The target is an AlpA family phage regulatory protein from Alteromonas. Its binding site spans several helices and the neighbouring strands and loops, and the binder is an antibody Fv.

Target sequence: MTHIPHLKILRKSEVAETLGISLSGVREKTVHGLLPPFISLGPKKIGYLSHEIQAVISALSVGQGDEEIRKLISELVGKRKQYSEAITQSLFRPVGAEL

Starting design: VH: QVQLQESGPGLVKPSETLSLTCTVSGGSISRSDYYWGWIRQPPGKGLEWIGSIYYKGYTRYNPSLKSRVTISVDTSKNQFSLKMNSMTAADTAVYYCARERYGDDDDDGSSYYIYFDYWGQGTLVTVSS VL: QSALTQPPSVSGAPGQRVAISCTGSSANINPSNTVHWYQQLPRTAPKLLIYGDDKRPSGVPDRFSGSQSGTSASLVITGLQPEDEADYFCQSYDWLLYAWVFGTGTKVTVL

Predicted starting complex, target first:
């Protein structure tokens, strides 16, 4: 069946802890396209999707290089709209629309 | 103080390849916190980003130009270069090199910003038969 | 590629206030994707004027200020001086395409 990931937002410090790197390391990897693009949480505020960070860790665990990680990230970003639409459609279906 | 200077021919014939070099002085190109970019400006018109390079060789290109652009870096000479194939009259422009700086406000939630903090003086490249 | 939209020109007398708008899509300008501004004096290279929406680098007078709201950014020049006659470009970075987006440019004329 369709698997929609559990959506959880991580702060930069949580990403750094999860990856075992510094905050400046999180910024560098983001700029280099080696972490998924952040999402907006308000004025000058950002976060990261936990499942996208886990996918990058998985790629690192099997020794994937920078270009393989960039391709993975492009695929992850491409799924964001699909997941958003699926969740929103499920939440807003009228119950008893037949009624 | 970091300075950037473009060098190369001012005149290129149609269909030929443009080759420009940017020499960086007053600082090292081999820094993890910078990218190195090429931007052009046709006479009387706006700015168009061509592409950028990280000193370890990772490149990014404007999708509209990518098929004919190659950017390279020579860290031993503290230089980076632009090659653009198949030049036409539409490519007549002032070509700038520039340093891209990225950072944040060192706050756990703060957004990132990337901007061009230093620019070369520019070199006019005319494409004419 | 897309561009950020700016008015082609604005003008003011010395001492007056002028404002330059910069409008983009929500992908290009949003609360977490900041806008940068460059001043280009006649026949010179662009120079960084404002970064991160509202930050002035050293040496930029405080009569230059920037702000952002929604999908628009604004550069304001107070106390307009003859030397402020220049072209002004806004810029953002597309974090999904890893690509720079420049504004169309605004010529400021000092009357």
């Amino acid at each position: 069946m369709t698997h929609i990931p559990h959506l959880k937002i991580l702060r930069k410090s949580e990403v750094a802890e999860t990856l075992g790197i510094s905050l400046s390391g999180v910024r560098e990897k983001t700029v280099h396209g080696l972490l998924p693009p952040f999402i907006s949480l308000g004025p000058k505020k950002i976060g990261y999707l936990s499942h996208e960070i886990q996918a990058v860790i998985s790629a690192l665990s099997v020794g994937q290089g920078d270009e393989e990680i960039r391709k993975l990230i492009s695929e992850l970003v491409g799924k964001r709209k699909q997941y958003s639409e699926a969740i929103t459609q499920s939440l807003f279906r009228p119950v008893g629309a037949e009624l | 103080q970091v300075q950037l200077q473009e060098s190369g021919p001012g005149l290129v014939k149609p269909s030929e390849t443009l080759s420009l070099t940017c020499t960086v002085s007053g600082g090292s190109i081999s820094r993890s916190d910078y990218y190195w970019g090429w931007i052009r400006q046709p006479p009387g018109k706006g700015l168009e980003w061509i592409g950028s390079i990280y000193y370890k060789g990772y490149t990014r290109y404007n999708p509209s130009l990518k098929s004919r652009v190659t950017i390279s870096v020579d860290t031993s000479k503290n230089q980076f270069s632009l090659k653009m194939n198949s030049m036409t009259a539409a490519d007549t422009a002032v070509y700038y090199c520039a340093r891209e700086r990225y950072g944040d406000d060192d706050d756990d939630g703060s957004s990132y910003y990337i901007y061009f903090d230093y620019w070369g003086q520019g070199t006019l490249v005319t494409v004419s038969s | 590629q897309s561009a950020l939209t700016q008015p082609p020109s604005v003008s003011g007398a010395p001492g007056q206030r002028v404002a330059i708008s910069c409008t983009g899509s929500s992908a290009n300008i949003n609360p977490s994707n900041t806008v940068h501004w460059y001043q280009q004096l006649p026949r010179t290279a662009p120079k960084l004027l404002i970064y991160g929406d509202d930050k002035r680098p050293s040496g930029v007078p405080d009569r230059f200020s920037g702000s952002q709201s929604g999908t628009s950014a604004s550069l304001v020049i107070t106390g307009l001086q003859p030397e402020d006659e220049a072209d002004y470009f806004c810029q953002s970075y597309d974090w999904l395409l890893y690509a720079w987006v420049f504004g169309t440019g605004t010529k400021v004329t000092v009357l």

All structures and binding effects described here are inferred by computation, not observed in experiments. Numbering is sequential along each chain rather than following an antibody scheme. Binder residues are labelled heavy-chain or light-chain, and unlabelled residues belong to the target. Each round mutates the baseline, the best design so far.

## Round 1

Heavy-chain Y102->F and S111->P, when compared with the starting baseline, produce roughly equivalent predicted binding. Phenylalanine keeps the tyrosine's packing against target R27 and V31 but not E28. Proline still rests on K44 but, lacking an amide hydrogen, forms no backbone hydrogen bond to it. Neither that bond nor the tyrosine hydroxyl seems essential here. The starting design remains the baseline.

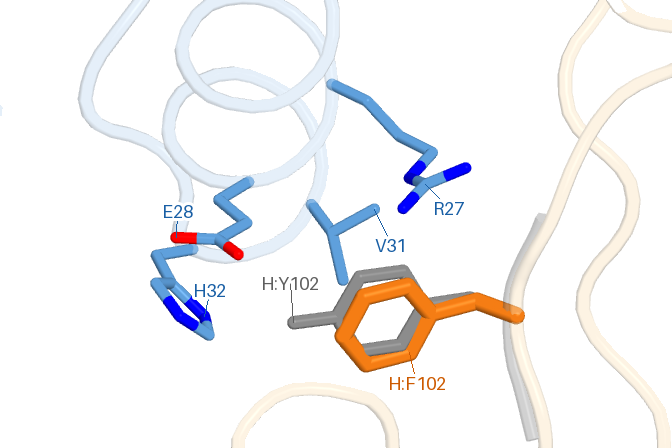
Heavy-chain Y102->F beside target R27, E28, V31 and H32, with the old side chain gray, the new one orange and target residues blue. The close-ups each come from a single predicted structure, whose polar contacts are dashed; the description keeps to bonds found in a majority of the models.

## Round 2

If heavy-chain D108->Y and S110->T are made, the binder is predicted to bind far worse. The aspartate forms a salt bridge with target R11 and hydrogen bonds with K12 and S13, whereas tyrosine only grazes R11. Threonine loses serine's side-chain hydrogen bond to K12, and heavy-chain D107 loses its backbone bond there. Dismantling this polar network probably explains the decline, and the pair is dropped.

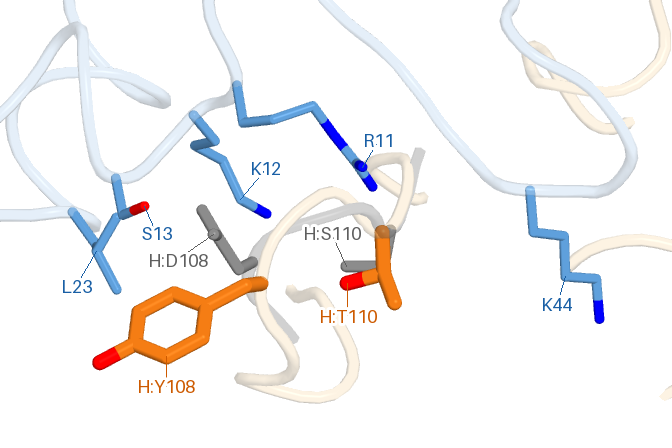
Heavy-chain D108->Y and S110->T near target R11, K12 and S13.

## Round 3

Engineered into the baseline, heavy-chain R60->Y, Y102->K and S111->T greatly loosen modelled binding. Tyrosine trades arginine's hydrogen bond to the target V31 backbone for packing on H32. Lysine pairs with E28 but leaves V31 and sits close to the positive R27, while threonine loses the backbone bond to K44. Charge repulsion and poorer coverage of V31 may both contribute. The baseline is unchanged.

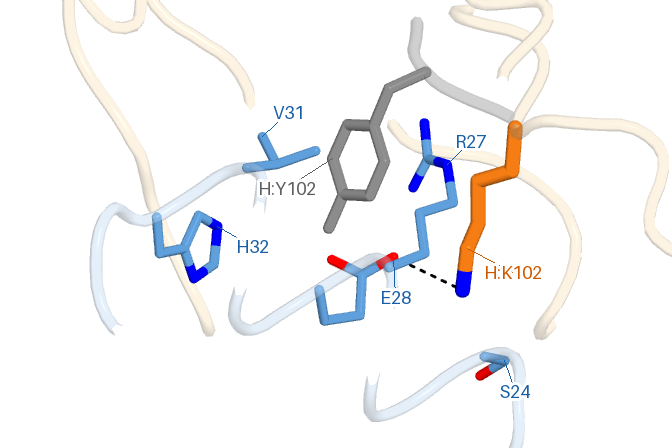
Heavy-chain Y102->K among target R27, E28, V31 and H32.

## Round 4

The modelled interface after heavy-chain Y54->P and D107->E is plausibly much less stable. Proline removes the ring that lies against target H32 and may also distort CDR-H2. The longer glutamate reaches L23, but the backbone hydrogen bond to K12 disappears, as does the salt bridge from heavy-chain D104 to K12. New contacts elsewhere apparently fail to compensate, and neither mutation is kept.

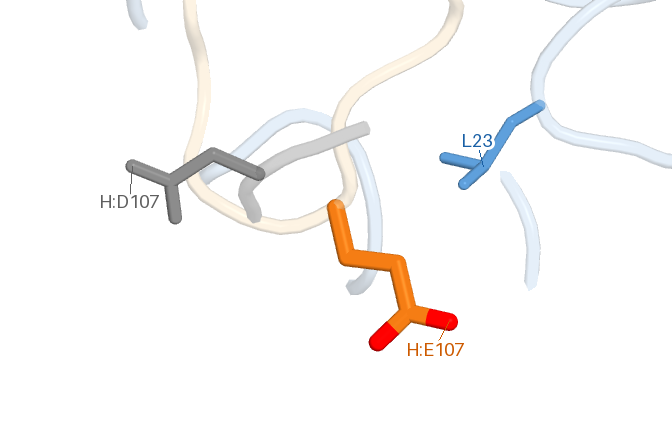
Heavy-chain D107->E near target L23, with the old binder superimposed on the new pose.

## Round 5

With heavy-chain R60->M, D107->S and S111->N installed, the design is expected to prove a markedly inferior binder. Methionine lies against target V31 and H32 but cannot reproduce arginine's hydrogen bond to the V31 backbone. The new serine scarcely reaches K12, and asparagine touches K44 without the backbone bond. Losing hydrogen bonds in separate parts of the site may have a cumulative cost. The baseline stands.

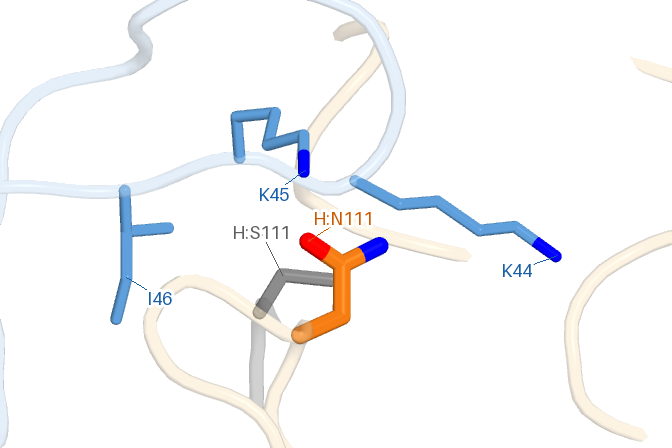
Heavy-chain S111->N beside target K44, K45 and I46.

## Round 6

As long as heavy-chain Y54->L and S110->T are included, the binder is predicted to underperform the baseline. Leucine does not maintain the tyrosine's contact with target H32, and threonine again holds K12 through its backbone only. Heavy-chain I114 also loses its packing on V31. Either mutation could be responsible, and both are set aside.

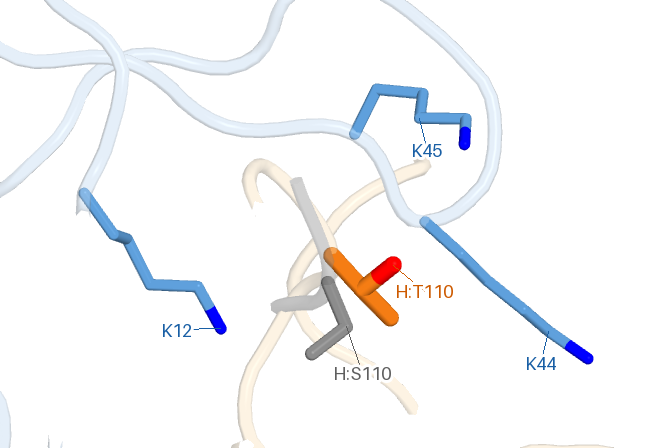
Heavy-chain S110->T with target K12, K44 and K45.

## Round 7

Heavy-chain G109->D and light-chain L96->I, when compared with the baseline, produce tighter predicted binding. Aspartate keeps glycine's backbone hydrogen bond with target I46 and adds packing and a salt bridge with K45, a good match for this lysine-rich surface. Isoleucine stays on P37 and also reaches V77. Both add contacts, so their contributions cannot be separated. The pair is carried forward as the new baseline.

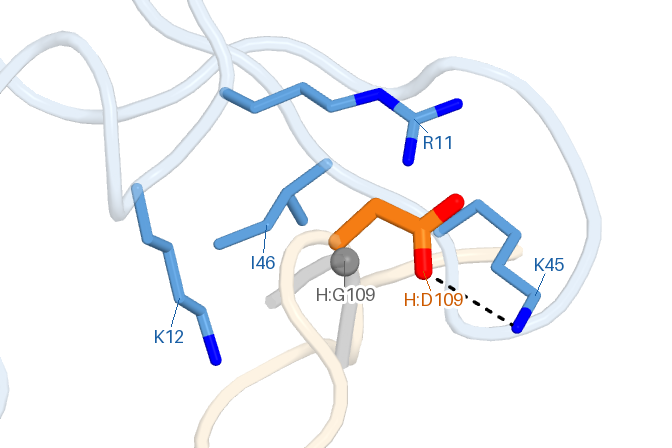
Heavy-chain G109->D with target R11, K12, K45 and I46.

## Round 8

If heavy-chain Y102->H and D108->S and light-chain S32->G are made, the binder is expected to bind better. Histidine retains packing on target R27 and V31 and adds a hydrogen bond to E28. Serine gives up aspartate's contacts with R11 and S13 but preserves the backbone bond with K12. Glycine replaces packing on S40 with a hydrogen bond from its backbone.

Nearby, heavy-chain Y35 gains a hydrogen bond to E28, and heavy-chain S111 gains bonds to the K44 and K45 backbone. These additions may outweigh the losses. All three mutations enter the baseline.

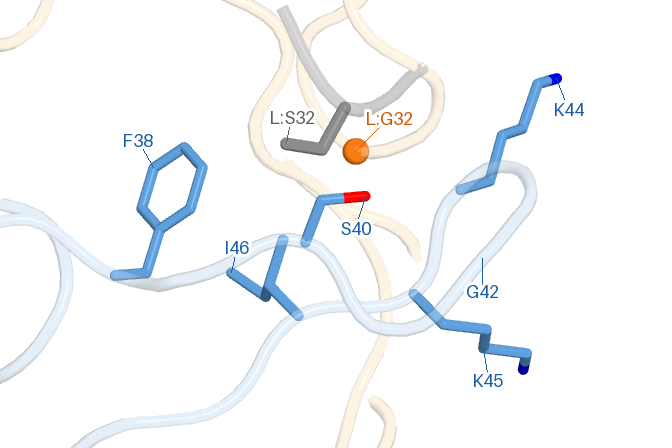
Light-chain S32->G near target F38, S40, G42 and K45.

## Round 9

Engineered into the baseline, light-chain P31->T and Y98->K sharply loosen computed binding. Proline sits against target G42 and P43 and shares a backbone hydrogen bond with K44, whereas threonine merely brushes S40. Lysine loses the tyrosine's contact with G33 and finds no lasting partner. The light chain appears to lose its hold on two target loops, and the mutations are discarded.

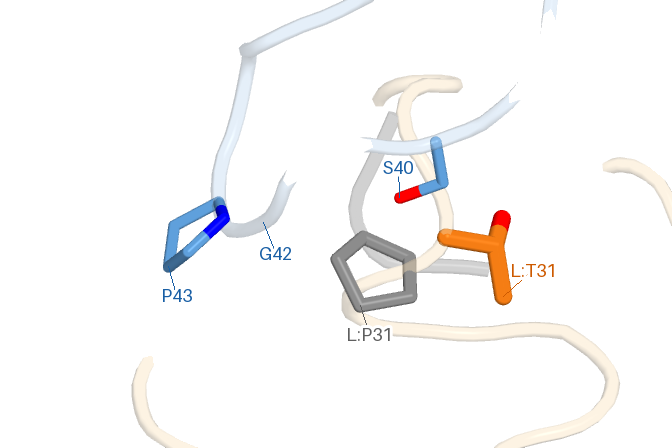
Light-chain P31->T beside target S40, G42 and P43.

## Round 10

The modelled interface after heavy-chain H102->F and Y112->I is plausibly as stable as before. Phenylalanine covers target R27, E28 and V31 without histidine's hydrogen bond. Isoleucine loses the bond to Y48 but still contacts K12, R27, F38 and I46, and adds T30. Nonpolar packing seems able to offset the missing bonds. The baseline stays as it is.

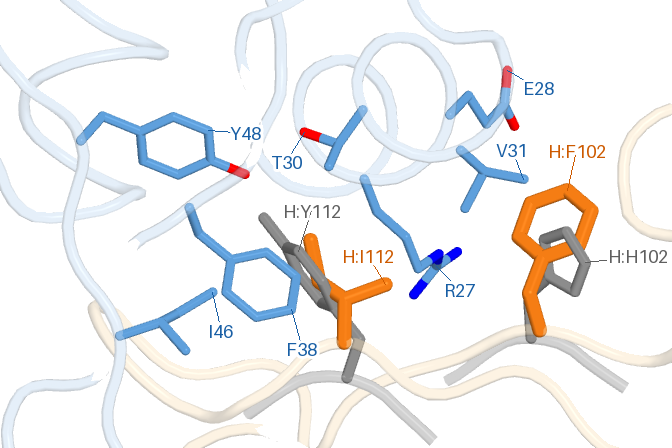
Heavy-chain Y112->I and H102->F among target R27, E28, T30, V31, F38 and Y48.

## Round 11

With heavy-chain H102->F, S108->D and S111->P installed, the design is predicted to be an inferior binder. Aspartate recovers its contacts with target R11 and S13. However, proline removes the hydrogen bonds to K44 and K45, and E28 loses its bonds to both the histidine and heavy-chain Y35. Phenylalanine and proline are tolerated in round 1, so the cost may reflect this baseline having more bonds to lose. None of the three is retained.

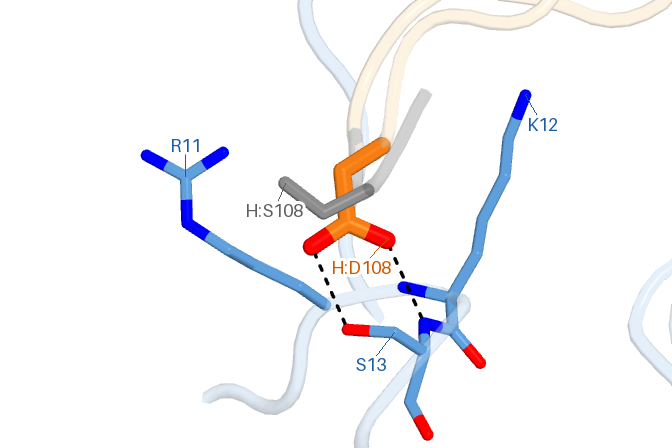
Heavy-chain S108->D with target R11, K12 and S13.

## Round 12

As long as heavy-chain D109->Y and light-chain D53->E and W95->V are included, the binder is expected to trail the baseline. Tyrosine lies across target R11, L41 and K45 but forfeits the K45 salt bridge. Glutamate touches K44 as aspartate does. The small valine contacts P37 and F38 but abandons T30 and V31. The lost charge pair and reduced hydrophobic coverage are both likely causes, and the baseline holds.

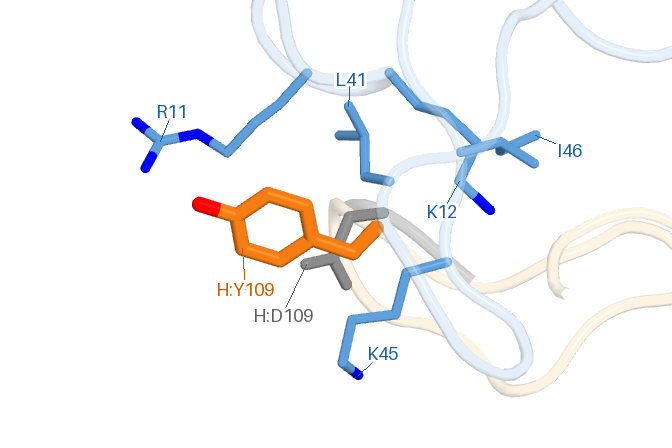
Heavy-chain D109->Y near target R11, L41, K45 and I46.

## Round 13

Heavy-chain G103->E and S108->R, when compared with the baseline, produce about equivalent computed binding. Glutamate, like glycine, hardly meets target R27. Arginine brings its charge close to R11, but it also packs against that residue and forms backbone hydrogen bonds with K12 and S13. Backbone pairing may matter more than charge at this position. Neither mutation is adopted.

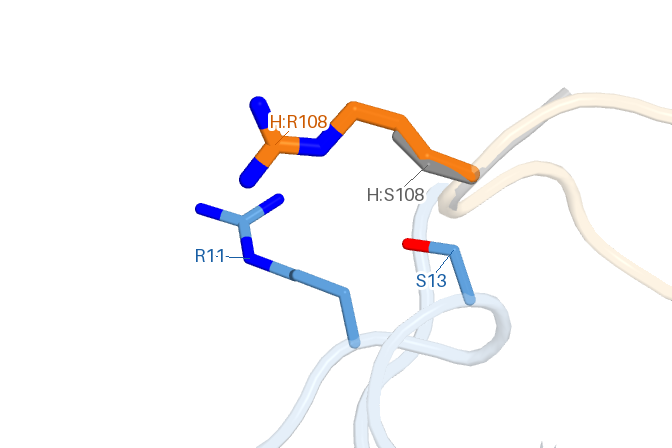
Heavy-chain S108->R beside target R11 and S13.

## Round 14

If heavy-chain Y58->K, S108->L and S111->D are made, predicted binding becomes far worse. Lysine loses the tyrosine's packing and hydrogen bond at target H32. Leucine touches K12, S13 and L23 without the backbone bond to K12, and aspartate leaves K44 and K45 for F38. The pose shifts, and heavy-chain Y35 loses its bonds to E28 and H32, suggesting disruption well beyond the mutated sites. The set is rejected.

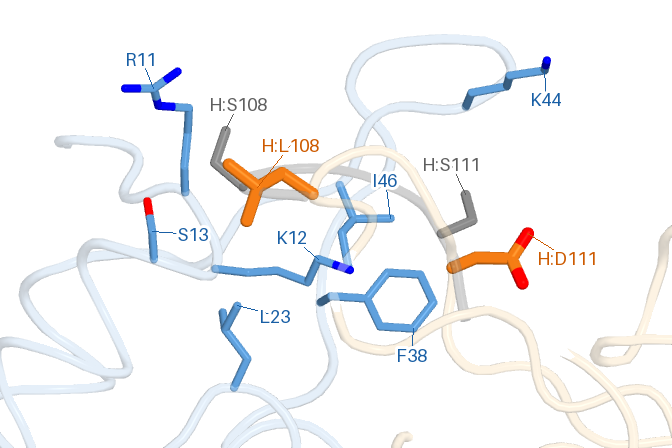
Heavy-chain S108->L and S111->D with target K12, S13, L23, F38 and K44.

## Round 15

Engineered into the baseline, heavy-chain S111->Q and light-chain D53->W roughly preserve modelled binding. Glutamine keeps the packing and backbone pairing with target K44 but loses serine's side-chain hydrogen bonds. Tryptophan covers P43 as well as K44, and light-chain Y98 gains contact with H32 and R70. Added packing may balance the polar losses, and the baseline is not replaced.

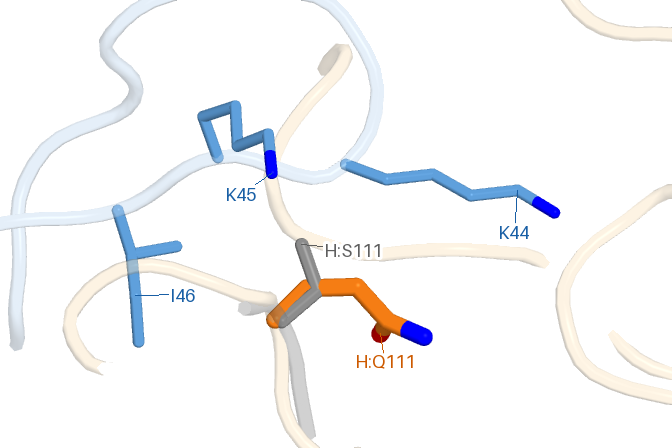
Heavy-chain S111->Q near target K44, K45 and I46.

## Round 16

The computed interface after heavy-chain D104->S and light-chain D53->E and W95->Q is plausibly less stable. Serine cannot replace aspartate's salt bridges with target K12 and R27, while glutamate simply stays on K44. Glutamine contacts P37 and bonds to the F38 backbone but, like valine earlier, leaves T30 and V31. Losing the acid, the large ring or both could explain the result. The mutations are not carried forward.

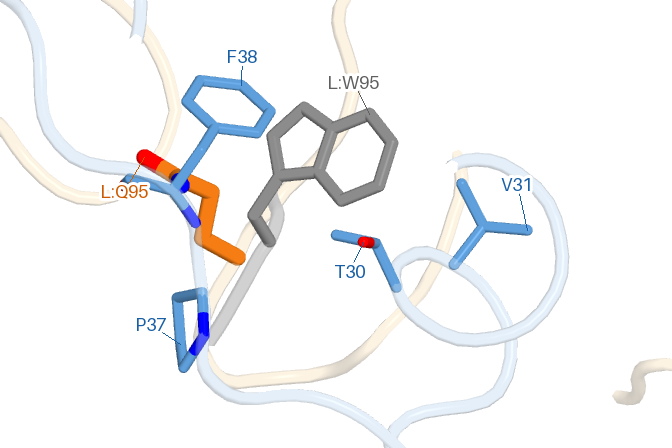
Light-chain W95->Q among target T30, V31, P37 and F38.

## Round 17

With heavy-chain I114->M and light-chain P31->Y installed, the design is expected to prove a weaker binder. Methionine packs against target V31, which isoleucine only skims, and tyrosine keeps proline's contacts with G42, P43 and K44. The contacts do not explain the decline, although proline's rigidity may help to shape CDR-L1. The baseline is kept.

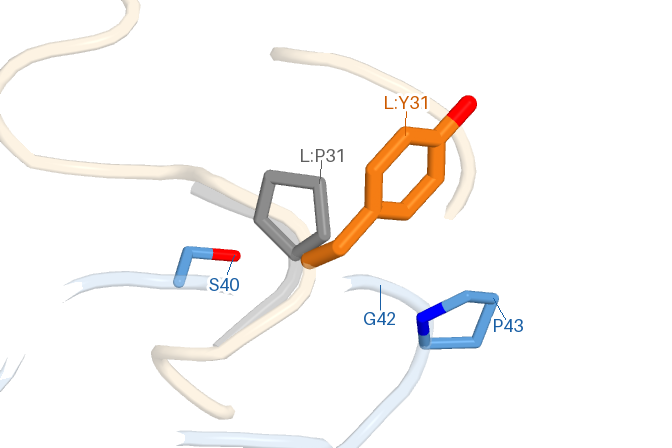
Light-chain P31->Y beside target S40, G42 and P43.

## Round 18

As long as heavy-chain Y35->K and Y58->A and light-chain Y93->R are included, the binder is predicted to fall far short of the baseline. Lysine forms a salt bridge with target E28 but loses the hydrogen bond to H32, and alanine loses contact with H32 altogether. Arginine gains packing and a hydrogen bond at V31. Removing two tyrosines from around H32 probably outweighs these gains, and the set is dropped.

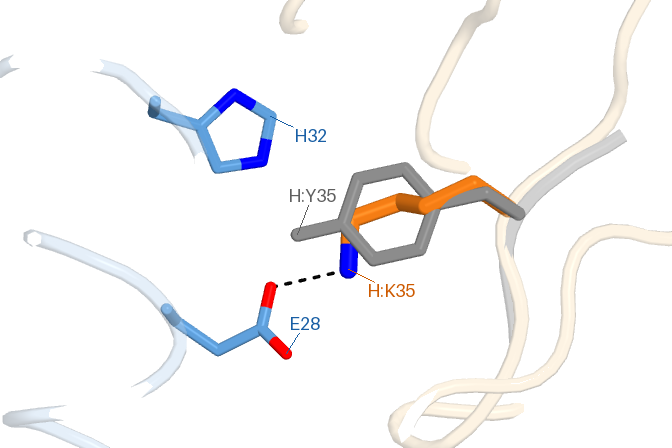
Heavy-chain Y35->K with target E28 and H32.

## The resulting design

The best design is the baseline established in round 8, which is predicted to bind better than the start. It carries heavy-chain Y102->H, D108->S and G109->D with light-chain S32->G and L96->I.

Final design: VH: QVQLQESGPGLVKPSETLSLTCTVSGGSISRSDYYWGWIRQPPGKGLEWIGSIYYKGYTRYNPSLKSRVTISVDTSKNQFSLKMNSMTAADTAVYYCARERHGDDDDSDSSYYIYFDYWGQGTLVTVSS VL: QSALTQPPSVSGAPGQRVAISCTGSSANINPGNTVHWYQQLPRTAPKLLIYGDDKRPSGVPDRFSGSQSGTSASLVITGLQPEDEADYFCQSYDWILYAWVFGTGTKVTVL

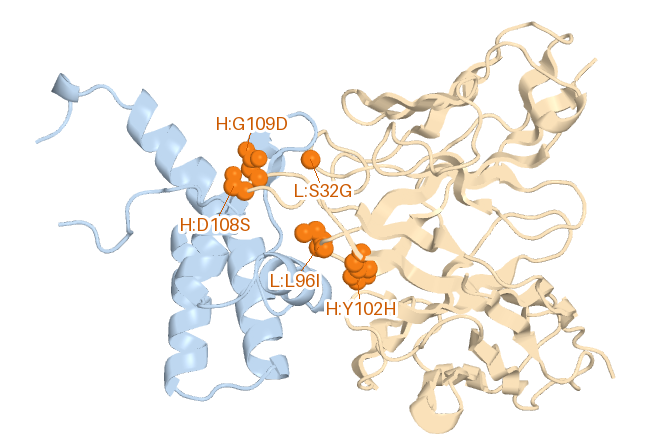
The whole final complex, with the target pale blue, the binder pale orange and side chains that differ from the start as orange spheres.

## What the target favors

Because every round combines mutations, preferences at single positions are inferences. On the target's basic surface, the predictions favor acids at heavy-chain 104, facing K12 and R27, and heavy-chain 109, facing K45. They also favor CDR-H3 backbone hydrogen bonds with K12, K44 and I46, which serines at heavy-chain 108, 110 and 111 accommodate. An acid is not required at heavy-chain 108.

Around target R27 to H32 and F38, the predictions favor rings: tyrosines at heavy-chain 35, 54 and 58, histidine or another aromatic residue at heavy-chain 102, and tryptophan at light-chain 95. Heavy-chain 112 accepts either tyrosine or isoleucine. Along target G33 to K44, the preferred light chain has proline at 31, glycine at 32, isoleucine at 96 and tyrosine at 98.

The predictions disfavor combinations that replace interface tyrosines with lysine, shrink light-chain W95, substitute light-chain P31 or heavy-chain R60, or strip away the bonds to K12. Extra packing elsewhere does not reliably make up for those losses.